Nanobody mutations at the surface of a Spiroplasma NifU domain protein

Target, the NIF system FeS cluster assembly NifU C-terminal domain-containing protein from Spiroplasma (possibly one domain of it): MNSIELLESLKELLSDLVPKDCKYFLDFKFEDNESIQFVLVTFDASVSLFVNNSNTGILNHILPILNSRISKFKKEIVIDIEVFENYGK

Starting nanobody: EVQLVESGGGLVQAGESLRLSCAASGSVDYILIMGWYRQPPGKQREGVAAINIDDNTLYAESVKGRFAISKANAKNTVYLQMNSLRPEDTAVYYCKVLLSRGDYWGQGTQVTVSS

Co-folded model of the target and the binder:
């Protein structure tokens, strides 16, 4: 499975998990020898839905699962969050 | 290196429209996301609108329905059509582009909406 196929799979997984009123998009950034990197863009008010300090966000749960199944990719899957609003500078 | 040039700002009356442009030049090989941010007087910079490589868009709730983001990929240019402007839209507007391995900001263009 290449990085573009992985992107589409991640989009489908998130569409099932993320509330319909939560706005975001997910894109491929780059792939190097150690990782496949994506960016998720969302608003400041929605960030905790994806990642939070209590480890209850959608990405807090799915990334460990995806990386436990990474034998097919042999690289770590990373999703960076870009906050679209006032994230304190 | 990448350079961003914003244009289209100015002074307008409430209810009028403006269109901002941002052209990216230099070592621009793959733009993932293009967007507009603004900094109102005395406030922190905030996101206004973004568009990705697949033409998916995000808008701040305060501008939804009034502003429209678009792009011309052949020119590496992003636009922000701002309709029904309000005094609260007064700010310095900044263009931002995200490439695969970095992001870049424009110098900003002033938009002033008088009542």
């Amino acid at each position: 499975m290449n990085s573009i196929e992985l992107l589409e799979s991640l989009k489908e997984l998130l569409s099932d998990l993320v509330p319909k009123d939560c706005k975001y998009f997910l894109d491929f950034k780059f792939e190097d020898n150690e990782s496949i990197q994506f960016v998720l863009v969302t608003f400041d008010a929605s960030v905790s839905l994806f990642v939070n300090n209590s480890n209850t966000g959608i990405l807090n749960h799915i990334l460990p699962i995806l990386n436990s199944r990474i034998s097919k990719f042999k690289k770590e899957i990373v999703i960076d969050i870009e906050v679209f609003e006032n994230y304190g500078k | 290196e990448v350079q961003l040039v914003e244009s289209g700002g100015g002074l307008v009356q409430a209810g009028e429209s403006l269109r901002l442009s941002c052209a990216a030049s230099g070592s621009v090989d793959y733009i993932l996301i293009m967007g507009w941010y603004r900094q109102p007087p005395g406030k922190q910079r905030e996101g206004v609108a973004a568009i990705n490589i697949d033409d998916n868009t995000l808008y701040a709730e305060s501008v939804k329905g009034r502003f429209a983001i678009s792009k011309a990929n052949a020119k590496n240019t992003v636009y922000l059509q701002m309709n029904s402007l309000r005094p609260e839209d007064t700010a310095v507007y900044y263009c931002k582009v995200l490439l695969s391995r970095g992001d870049y900001w424009g110098q900003g263009t002033q938009v002033t909406v008088s009542s």

The site centred on target strands carrying Phe25, Asp27, Phe28, Lys29, Val39, Val41 and Glu82. Loops added Lys23, Tyr24, Phe43 and the stretch from Phe84 to Gly88, and a helix added Lys11. The nanobody met this surface with its three binding loops, CDR1, CDR2 and CDR3, and part of its framework. Numbering runs sequentially along each chain and follows no antibody scheme.

All structures and outcomes here were computed, and no affinity was measured. Each trial mutated the working design, the best nanobody so far, and was compared with it.

Trial 1 changed leucine 98 to methionine and arginine 101 to proline in CDR3, where the old residues lay against the target's Val39 and Phe30, respectively. Predicted affinity decreased, and the starting design was kept. The complex could not be modelled with confidence, so there were no reliable contacts to explain the loss.

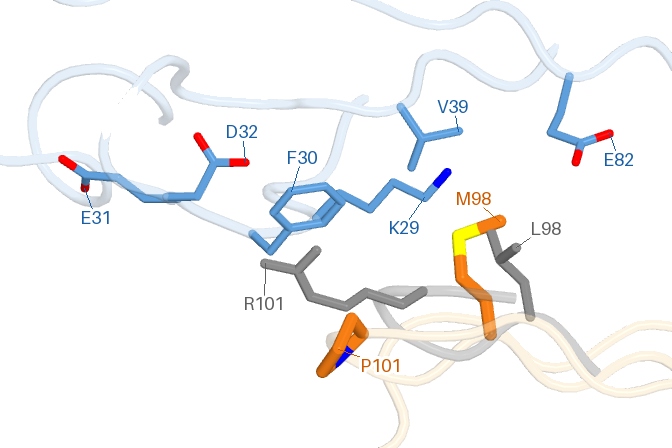
Leucine 98 to methionine and arginine 101 to proline near target Phe30, Val39 and Glu82, with old side chains gray, new ones orange and target residues blue. Here and below, any dashes link polar atoms that lie close in one sampled model; the text goes by what most predictions agree on, which may be fewer bonds.

Trial 2 changed leucine 32 to isoleucine and isoleucine 33 to threonine in CDR1. Leu32 had rested on target Lys29, and Ile33 on Phe25. The pair ranked higher and became the working design. Ile32 now touched both Asp27 and Lys29, while Thr33 stayed on Phe25. Elsewhere, binder Leu58 gained target Phe84 and Arg101 left Phe30. A side chain branched near its backbone may have fitted the strand better at 32, though either mutation could have supplied the gain.

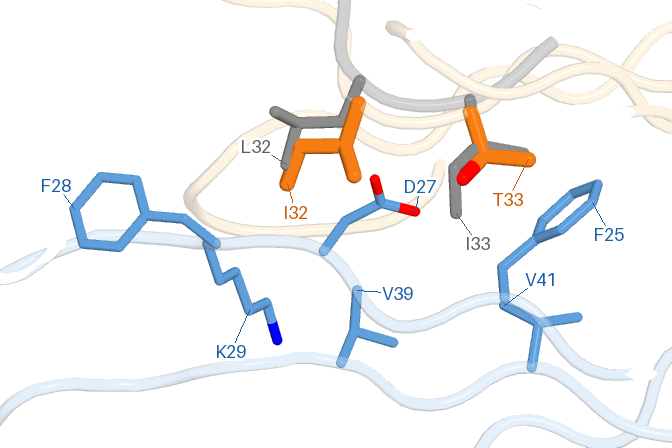
Leucine 32 to isoleucine and isoleucine 33 to threonine beside target Phe25, Asp27 and Lys29.

Trial 3 changed threonine 33, on target Phe25, to lysine, and leucine 58 to methionine. Leu58, in CDR2, had sat among target Lys23, Phe25, Phe43 and Phe84. Predicted affinity increased, and both mutations were carried forward. Lys33 added Val41 and a salt bridge to Glu82. Met58 extended its contacts to Tyr24 and Val41, and neighbouring Thr57 gained a backbone hydrogen bond to target Lys23, although Leu98 left Val39. Long, flexible methionine plausibly filled this aromatic patch better, but the salt bridge may also have contributed.

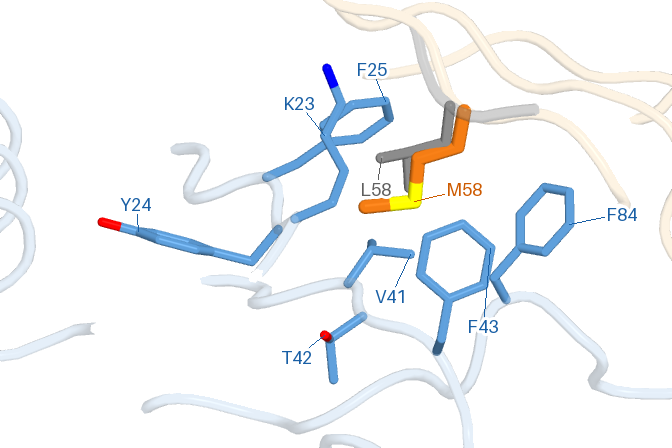
Leucine 58 to methionine among target Lys23, Tyr24, Phe25, Val41, Phe43 and Phe84.

Trial 4 changed tyrosine 30 to serine in CDR1 and leucine 98 to isoleucine. Tyr30 had only grazed target Phe28, and Leu98 had grazed Lys29 and Val39. The result was expected to be a weaker binder and was dropped. Ser30 made no lasting contact, Ile98 brushed Lys29 and Glu82, and Lys33 came off target Phe25, though Ser100 gained a hydrogen bond to the Lys29 backbone. The lost packing may have outweighed that bond.

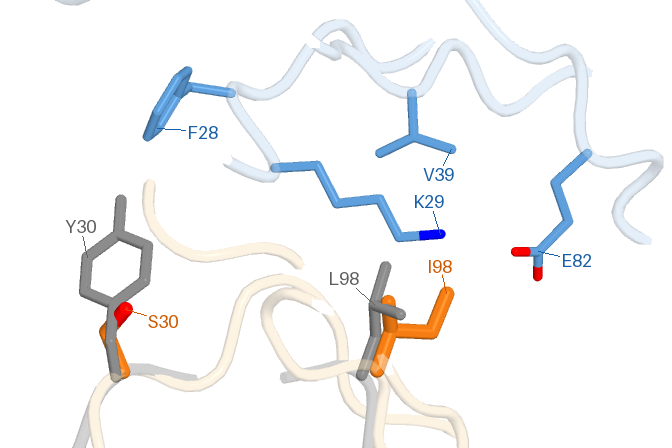
Tyrosine 30 to serine and leucine 98 to isoleucine near target Phe28, Lys29, Val39 and Glu82.

Trial 5 returned lysine 33 to threonine and changed asparagine 56 to glutamine in CDR2. Both old residues touched target Phe25, and Lys33 also reached Val41 and paired with Glu82. This variant ranked higher and became the working design. Thr33 and Gln56 both lay on Phe25, and Leu98 regained target Val39. The salt bridge was evidently dispensable. Restored CDR3 packing or the longer glutamine might have accounted for the gain.

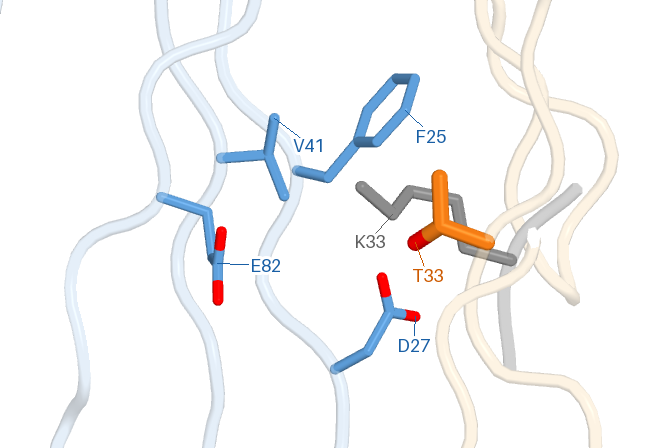
Lysine 33 to threonine near target Phe25, Asp27, Val41 and Glu82.

Trial 6 changed tyrosine 30 to alanine and isoleucine 32 to phenylalanine. Tyr30 now packed against target Phe28 and hydrogen-bonded to its backbone, while Ile32 covered Asp27 and Lys29. Predicted affinity decreased sharply, and the pair was rejected. Neither new residue held on to the target, and binder Asn52 lost its packing and hydrogen bond with Asp27. Removing one ring and inserting another apparently unseated CDR1, with effects reaching CDR2.

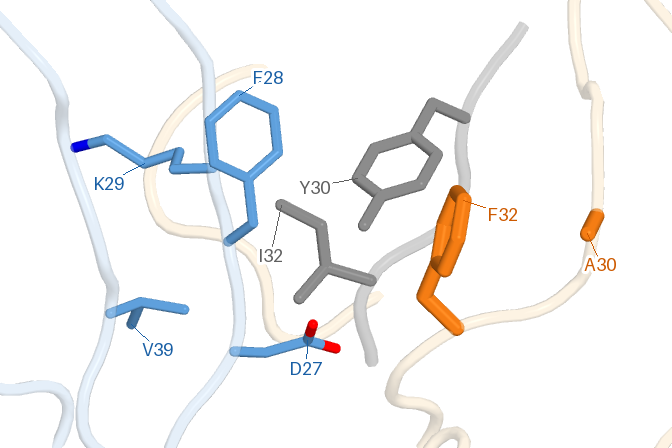
Tyrosine 30 to alanine and isoleucine 32 to phenylalanine beside target Asp27, Phe28 and Lys29.

Trial 7 changed leucine 99 to alanine and arginine 101 to phenylalanine. Leu99 had skimmed target Lys29, and Arg101 had no stable partner. The ranking was essentially unchanged, so the working design stayed. Ala99 still skimmed Lys29, and Phe101 settled on target Phe30, a contact perhaps too peripheral to matter.

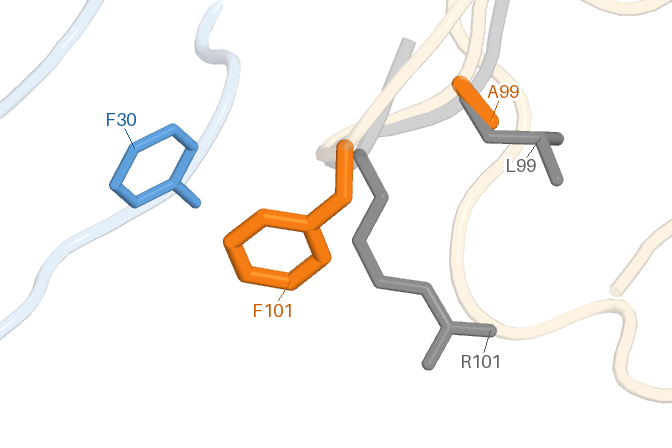
Leucine 99 to alanine and arginine 101 to phenylalanine, with target Phe30.

Trial 8 again changed the unengaged arginine 101 to phenylalanine, now alongside aspartate 103 to threonine. Asp103 had sat near the like charge of target Glu82. The pair was expected neither to help nor to hurt and was not adopted. Phe101 found Phe30 again, while Thr103 made no persistent contact. The repulsion that was removed had probably cost little.

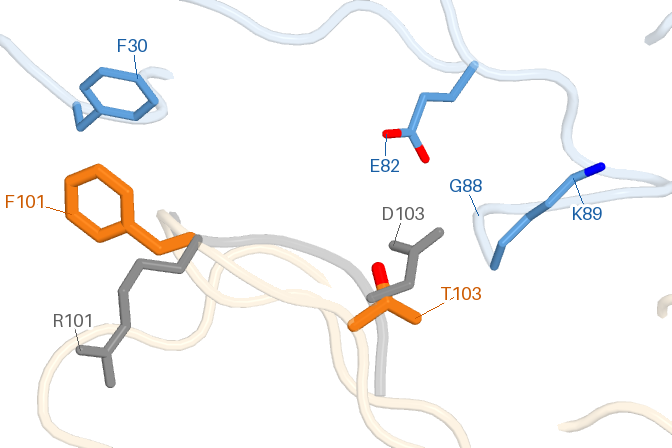
Arginine 101 to phenylalanine and aspartate 103 to threonine near target Phe30 and Glu82.

Trial 9 changed isoleucine 32, on target Asp27 and Lys29, to valine, and isoleucine 51, at the fringe of Phe25, to valine. Predicted affinity held about level, leaving the working design in place. Both valines kept the old contacts, and Arg101 touched target Phe30. Valine shares isoleucine's branching, which seemed sufficient at 32.

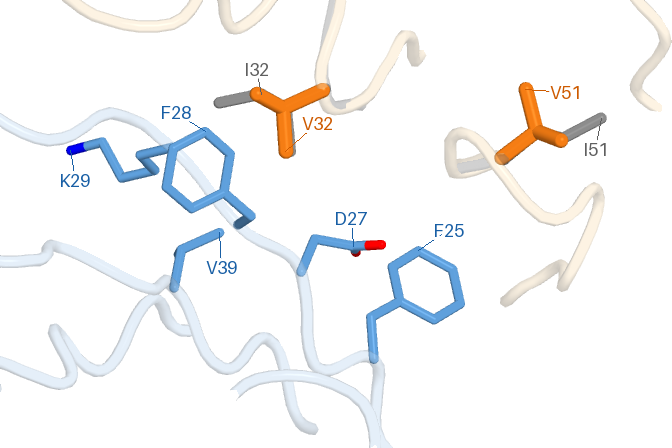
Isoleucines 32 and 51 to valine near target Phe25, Asp27 and Lys29.

Trial 10 changed alanine 50 to leucine and isoleucine 53 to asparagine in CDR2. Ala50 had contacted target Phe25 and Phe84, and Ile53 had just reached Asp27. The variant ranked about the same and was set aside. Leu50 touched the same rings, and Asn53 had no regular partner. There appeared to be room for more hydrocarbon at 50, without an evident reward.

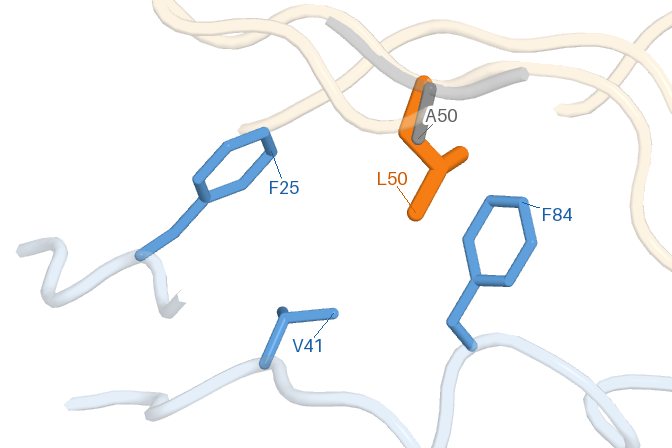
Alanine 50 to leucine beside target Phe25, Val41 and Phe84.

Trial 11 changed isoleucine 32 to serine and glutamine 56 to valine, residues that had lain on target Asp27 and Lys29 and on Phe25, respectively. A much weaker binder was expected, and it was discarded. Val56 kept Phe25 and framework Trp105 gained target Gly88, but Ser32 hardly reached Asp27, and Asn52 again lost hold of that aspartate. Serine was probably too small and polar to replace isoleucine, though Val56 may have shared the blame.

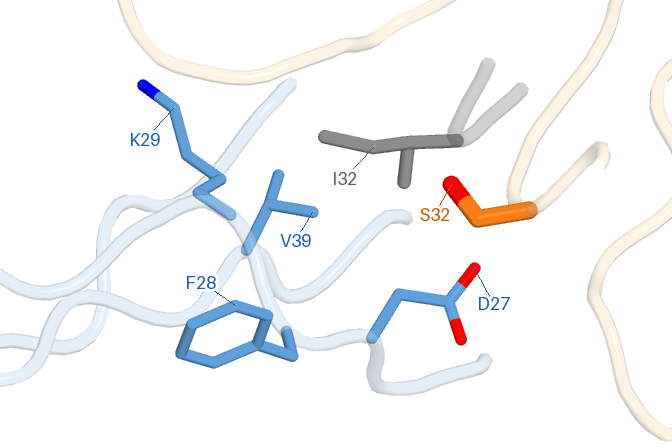
Isoleucine 32 to serine near target Asp27, Phe28 and Lys29.

Trial 12 changed alanine 50, against target Phe25 and Phe84, to histidine, and serine 100, lightly touching Lys29 and Phe30, to glutamate. The pair ranked far lower and was not kept. No dependable binding arrangement emerged. Since leucine had been tolerated at 50, histidine's polarity or rigid ring was a more plausible problem than added size alone, but Glu100 could equally have been responsible.

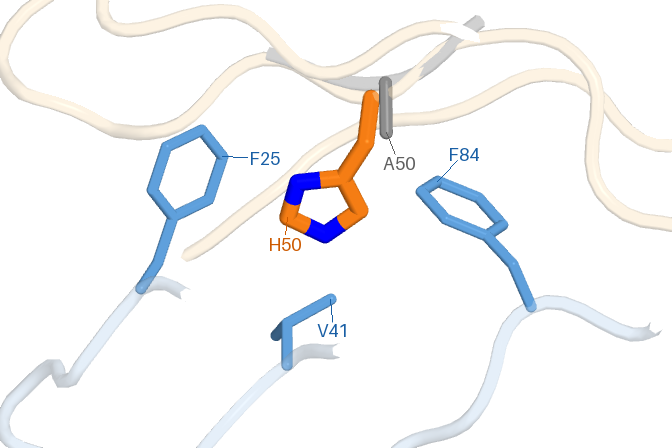
Alanine 50 to histidine beside target Phe25, Val41 and Phe84.

Trial 13 changed isoleucine 32 to tyrosine and tyrosine 59 to tryptophan in CDR2. Ile32 had covered target Asp27 and Lys29, and Tyr59 had brushed Phe43 and Phe84. The mutations were expected to hurt badly and were dropped. Trp59 remained marginal, whereas Tyr32 shifted to target Phe28, and the bond from Asn52 to Asp27 disappeared. As with phenylalanine, a ring seemed unable to sit where isoleucine had.

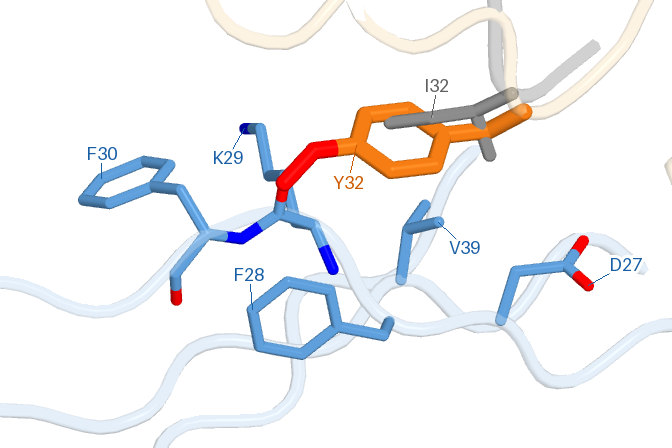
Isoleucine 32 to tyrosine near target Asp27, Phe28, Lys29 and Phe30.

Trial 14 changed isoleucines 32 and 53 to valine, the former lying on target Asp27 and Lys29 and the latter grazing Asp27. Predicted affinity was about the same, and the working design stood. Those contacts survived, and Trp105 picked up target Gly88. This supported the idea that a compact, branched hydrocarbon sufficed at 32.

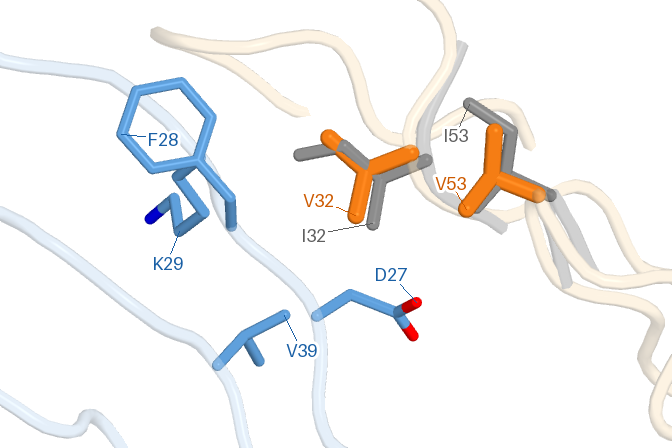
Isoleucines 32 and 53 to valine near target Asp27 and Lys29.

Trial 15 changed aspartate 54 to tyrosine and tyrosine 59 to arginine in CDR2. Asp54 had formed a salt bridge with target Lys11 while sitting close to the negative Asp27, and Tyr59 had skirted Phe43 and Phe84. Predicted affinity decreased greatly, so neither was retained. Tyr54 packed on Asp27 without the salt bridge, Arg59 stayed marginal, and framework Tyr37 gained packing on target Phe84. The pairing with Lys11 may have been worth more than the nearby repulsion cost, although losing Tyr59 could also have mattered.

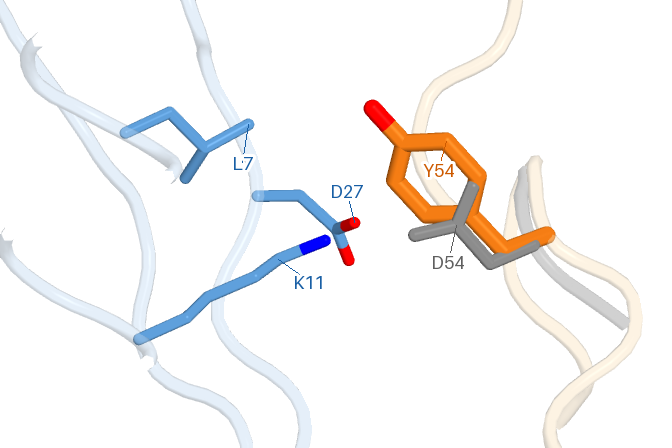
Aspartate 54 to tyrosine near target Leu7, Lys11 and Asp27.

Trial 16 changed threonine 33, on target Phe25, to glutamate, and threonine 57, whose backbone bonded to Lys23, to valine. The variant ranked level with the working design and did not replace it. Val57 preserved the bond, which needed no particular side chain. Glu33 kept Phe25 and hydrogen-bonded to target Tyr87, but it approached the like charge of Asp27, and Leu98 left Val39. These effects may have cancelled.

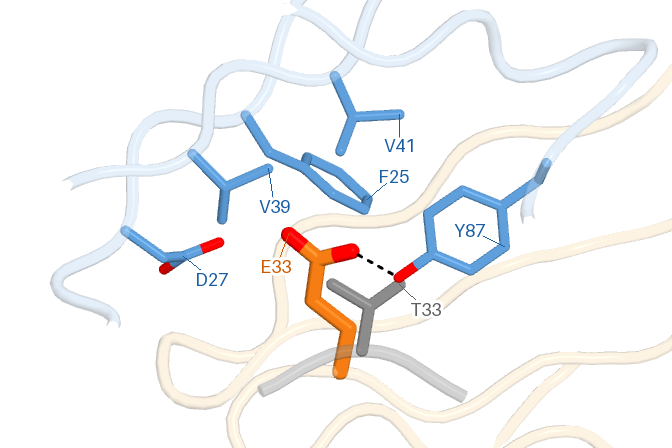
Threonine 33 to glutamate near target Phe25, Asp27 and Tyr87.

Trial 17 changed asparagine 52 to valine and leucine 98 to isoleucine. Asn52 had packed against target Phe25 and Asp27 and hydrogen-bonded to the latter, while Leu98 had rested on Val39. This was expected to be a far weaker binder and was rejected. Its placement on the target was too uncertain to give contacts. Valine's side chain could not have supplied the hydrogen bond, but Ile98 had also appeared in an earlier decline, so the cause remained open.

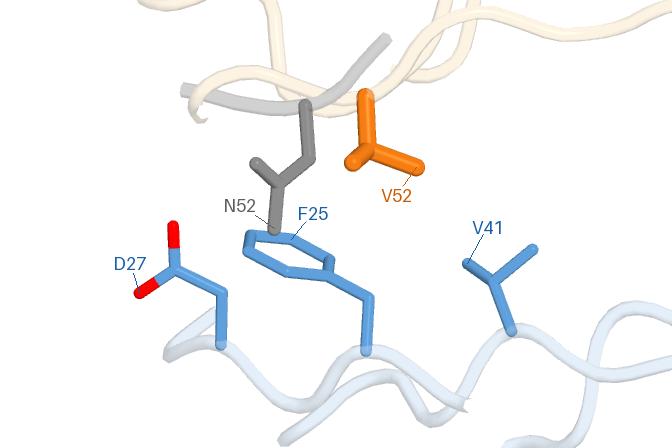
Asparagine 52 to valine beside target Phe25, Asp27 and Val41.

Trial 18 changed isoleucine 32, on target Asp27 and Lys29, to tryptophan, and returned methionine 58, in the patch around Phe25, Phe43 and Phe84, to leucine. The design ranked much lower and was discarded. Trp32 found no stable contact, and Leu58 lacked Phe84. Thr33 gained a hydrogen bond to target Asp27 and Arg101 reached Phe30, but the bonds from Asn52 to Asp27 and Thr57 to Lys23 were lost. Another ring at 32 probably disturbed the fit, perhaps compounded by the shorter leucine.

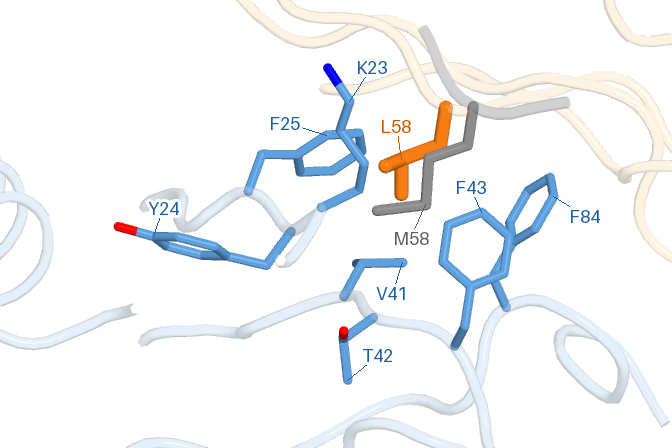
Methionine 58 to leucine among target Lys23, Tyr24, Phe25, Val41, Phe43 and Phe84.

Trial 19 changed methionine 58, in that same patch, to leucine, and aspartate 103, near target Glu82, to tyrosine. The combination was expected to hurt considerably, and the working design was retained. Tyr103 packed against Glu82 and hydrogen-bonded to it, and framework Glu46 reached target Tyr87, while Leu58 lacked Tyr24. These contacts hardly explained so large a drop. Both returns to leucine had fared poorly, which suggested a preference for methionine without isolating it.

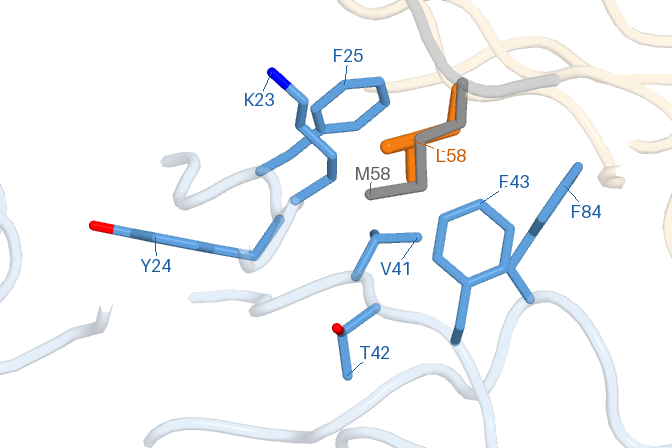
Methionine 58 to leucine, with target Tyr24, Phe25, Phe43 and Phe84 among the surrounding residues.

The best design overall came from trial 5. It differed from the start by leucine 32 to isoleucine, isoleucine 33 to threonine, asparagine 56 to glutamine and leucine 58 to methionine. It ranked far higher than the start, and its interface was predicted with confidence.

Final nanobody: EVQLVESGGGLVQAGESLRLSCAASGSVDYIITMGWYRQPPGKQREGVAAINIDDQTMYAESVKGRFAISKANAKNTVYLQMNSLRPEDTAVYYCKVLLSRGDYWGQGTQVTVSS

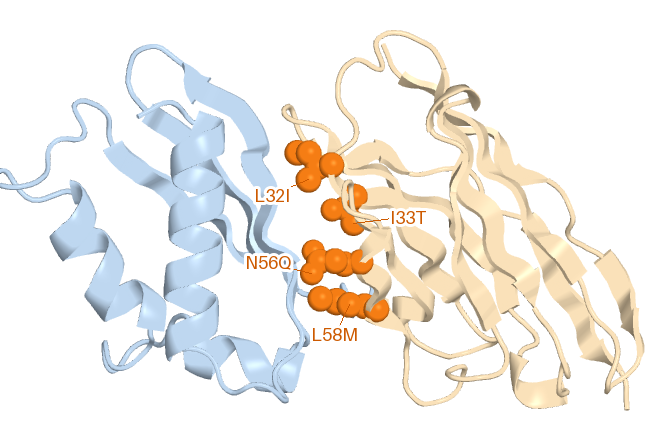
The whole final complex, with the target pale blue, the binder pale orange and the side chains that differ from the start as orange spheres.

Because mutations came in pairs, the preferences at single positions remained inferences. The predictions favored covering target Phe25 and its hydrophobic neighbours with flexible methionine at binder position 58, a nonpolar residue at 50, and Thr33 and Gln56 alongside. Over target Asp27 and Lys29, they favored isoleucine or valine at 32, with Asn52 hydrogen-bonding to Asp27. They also favored keeping Tyr30 on target Phe28, Asp54 paired with Lys11, and Leu98 on Val39. Hydrogen bonds involving the backbone, from binder Thr57, Tyr37 and Gly47 to target Lys23, Phe84 and Glu85, completed the modelled interface.

The predictions argued against rings or serine at 32, which always came with loss of the Asn52 bond to Asp27, and against combining histidine at 50 with glutamate at 100. Every variant that replaced Tyr30, Asn52, Asp54, Met58, Tyr59 or Leu98 ranked lower. Extra packing on target Phe30 and relief of the repulsion at Glu82 brought no predicted gain.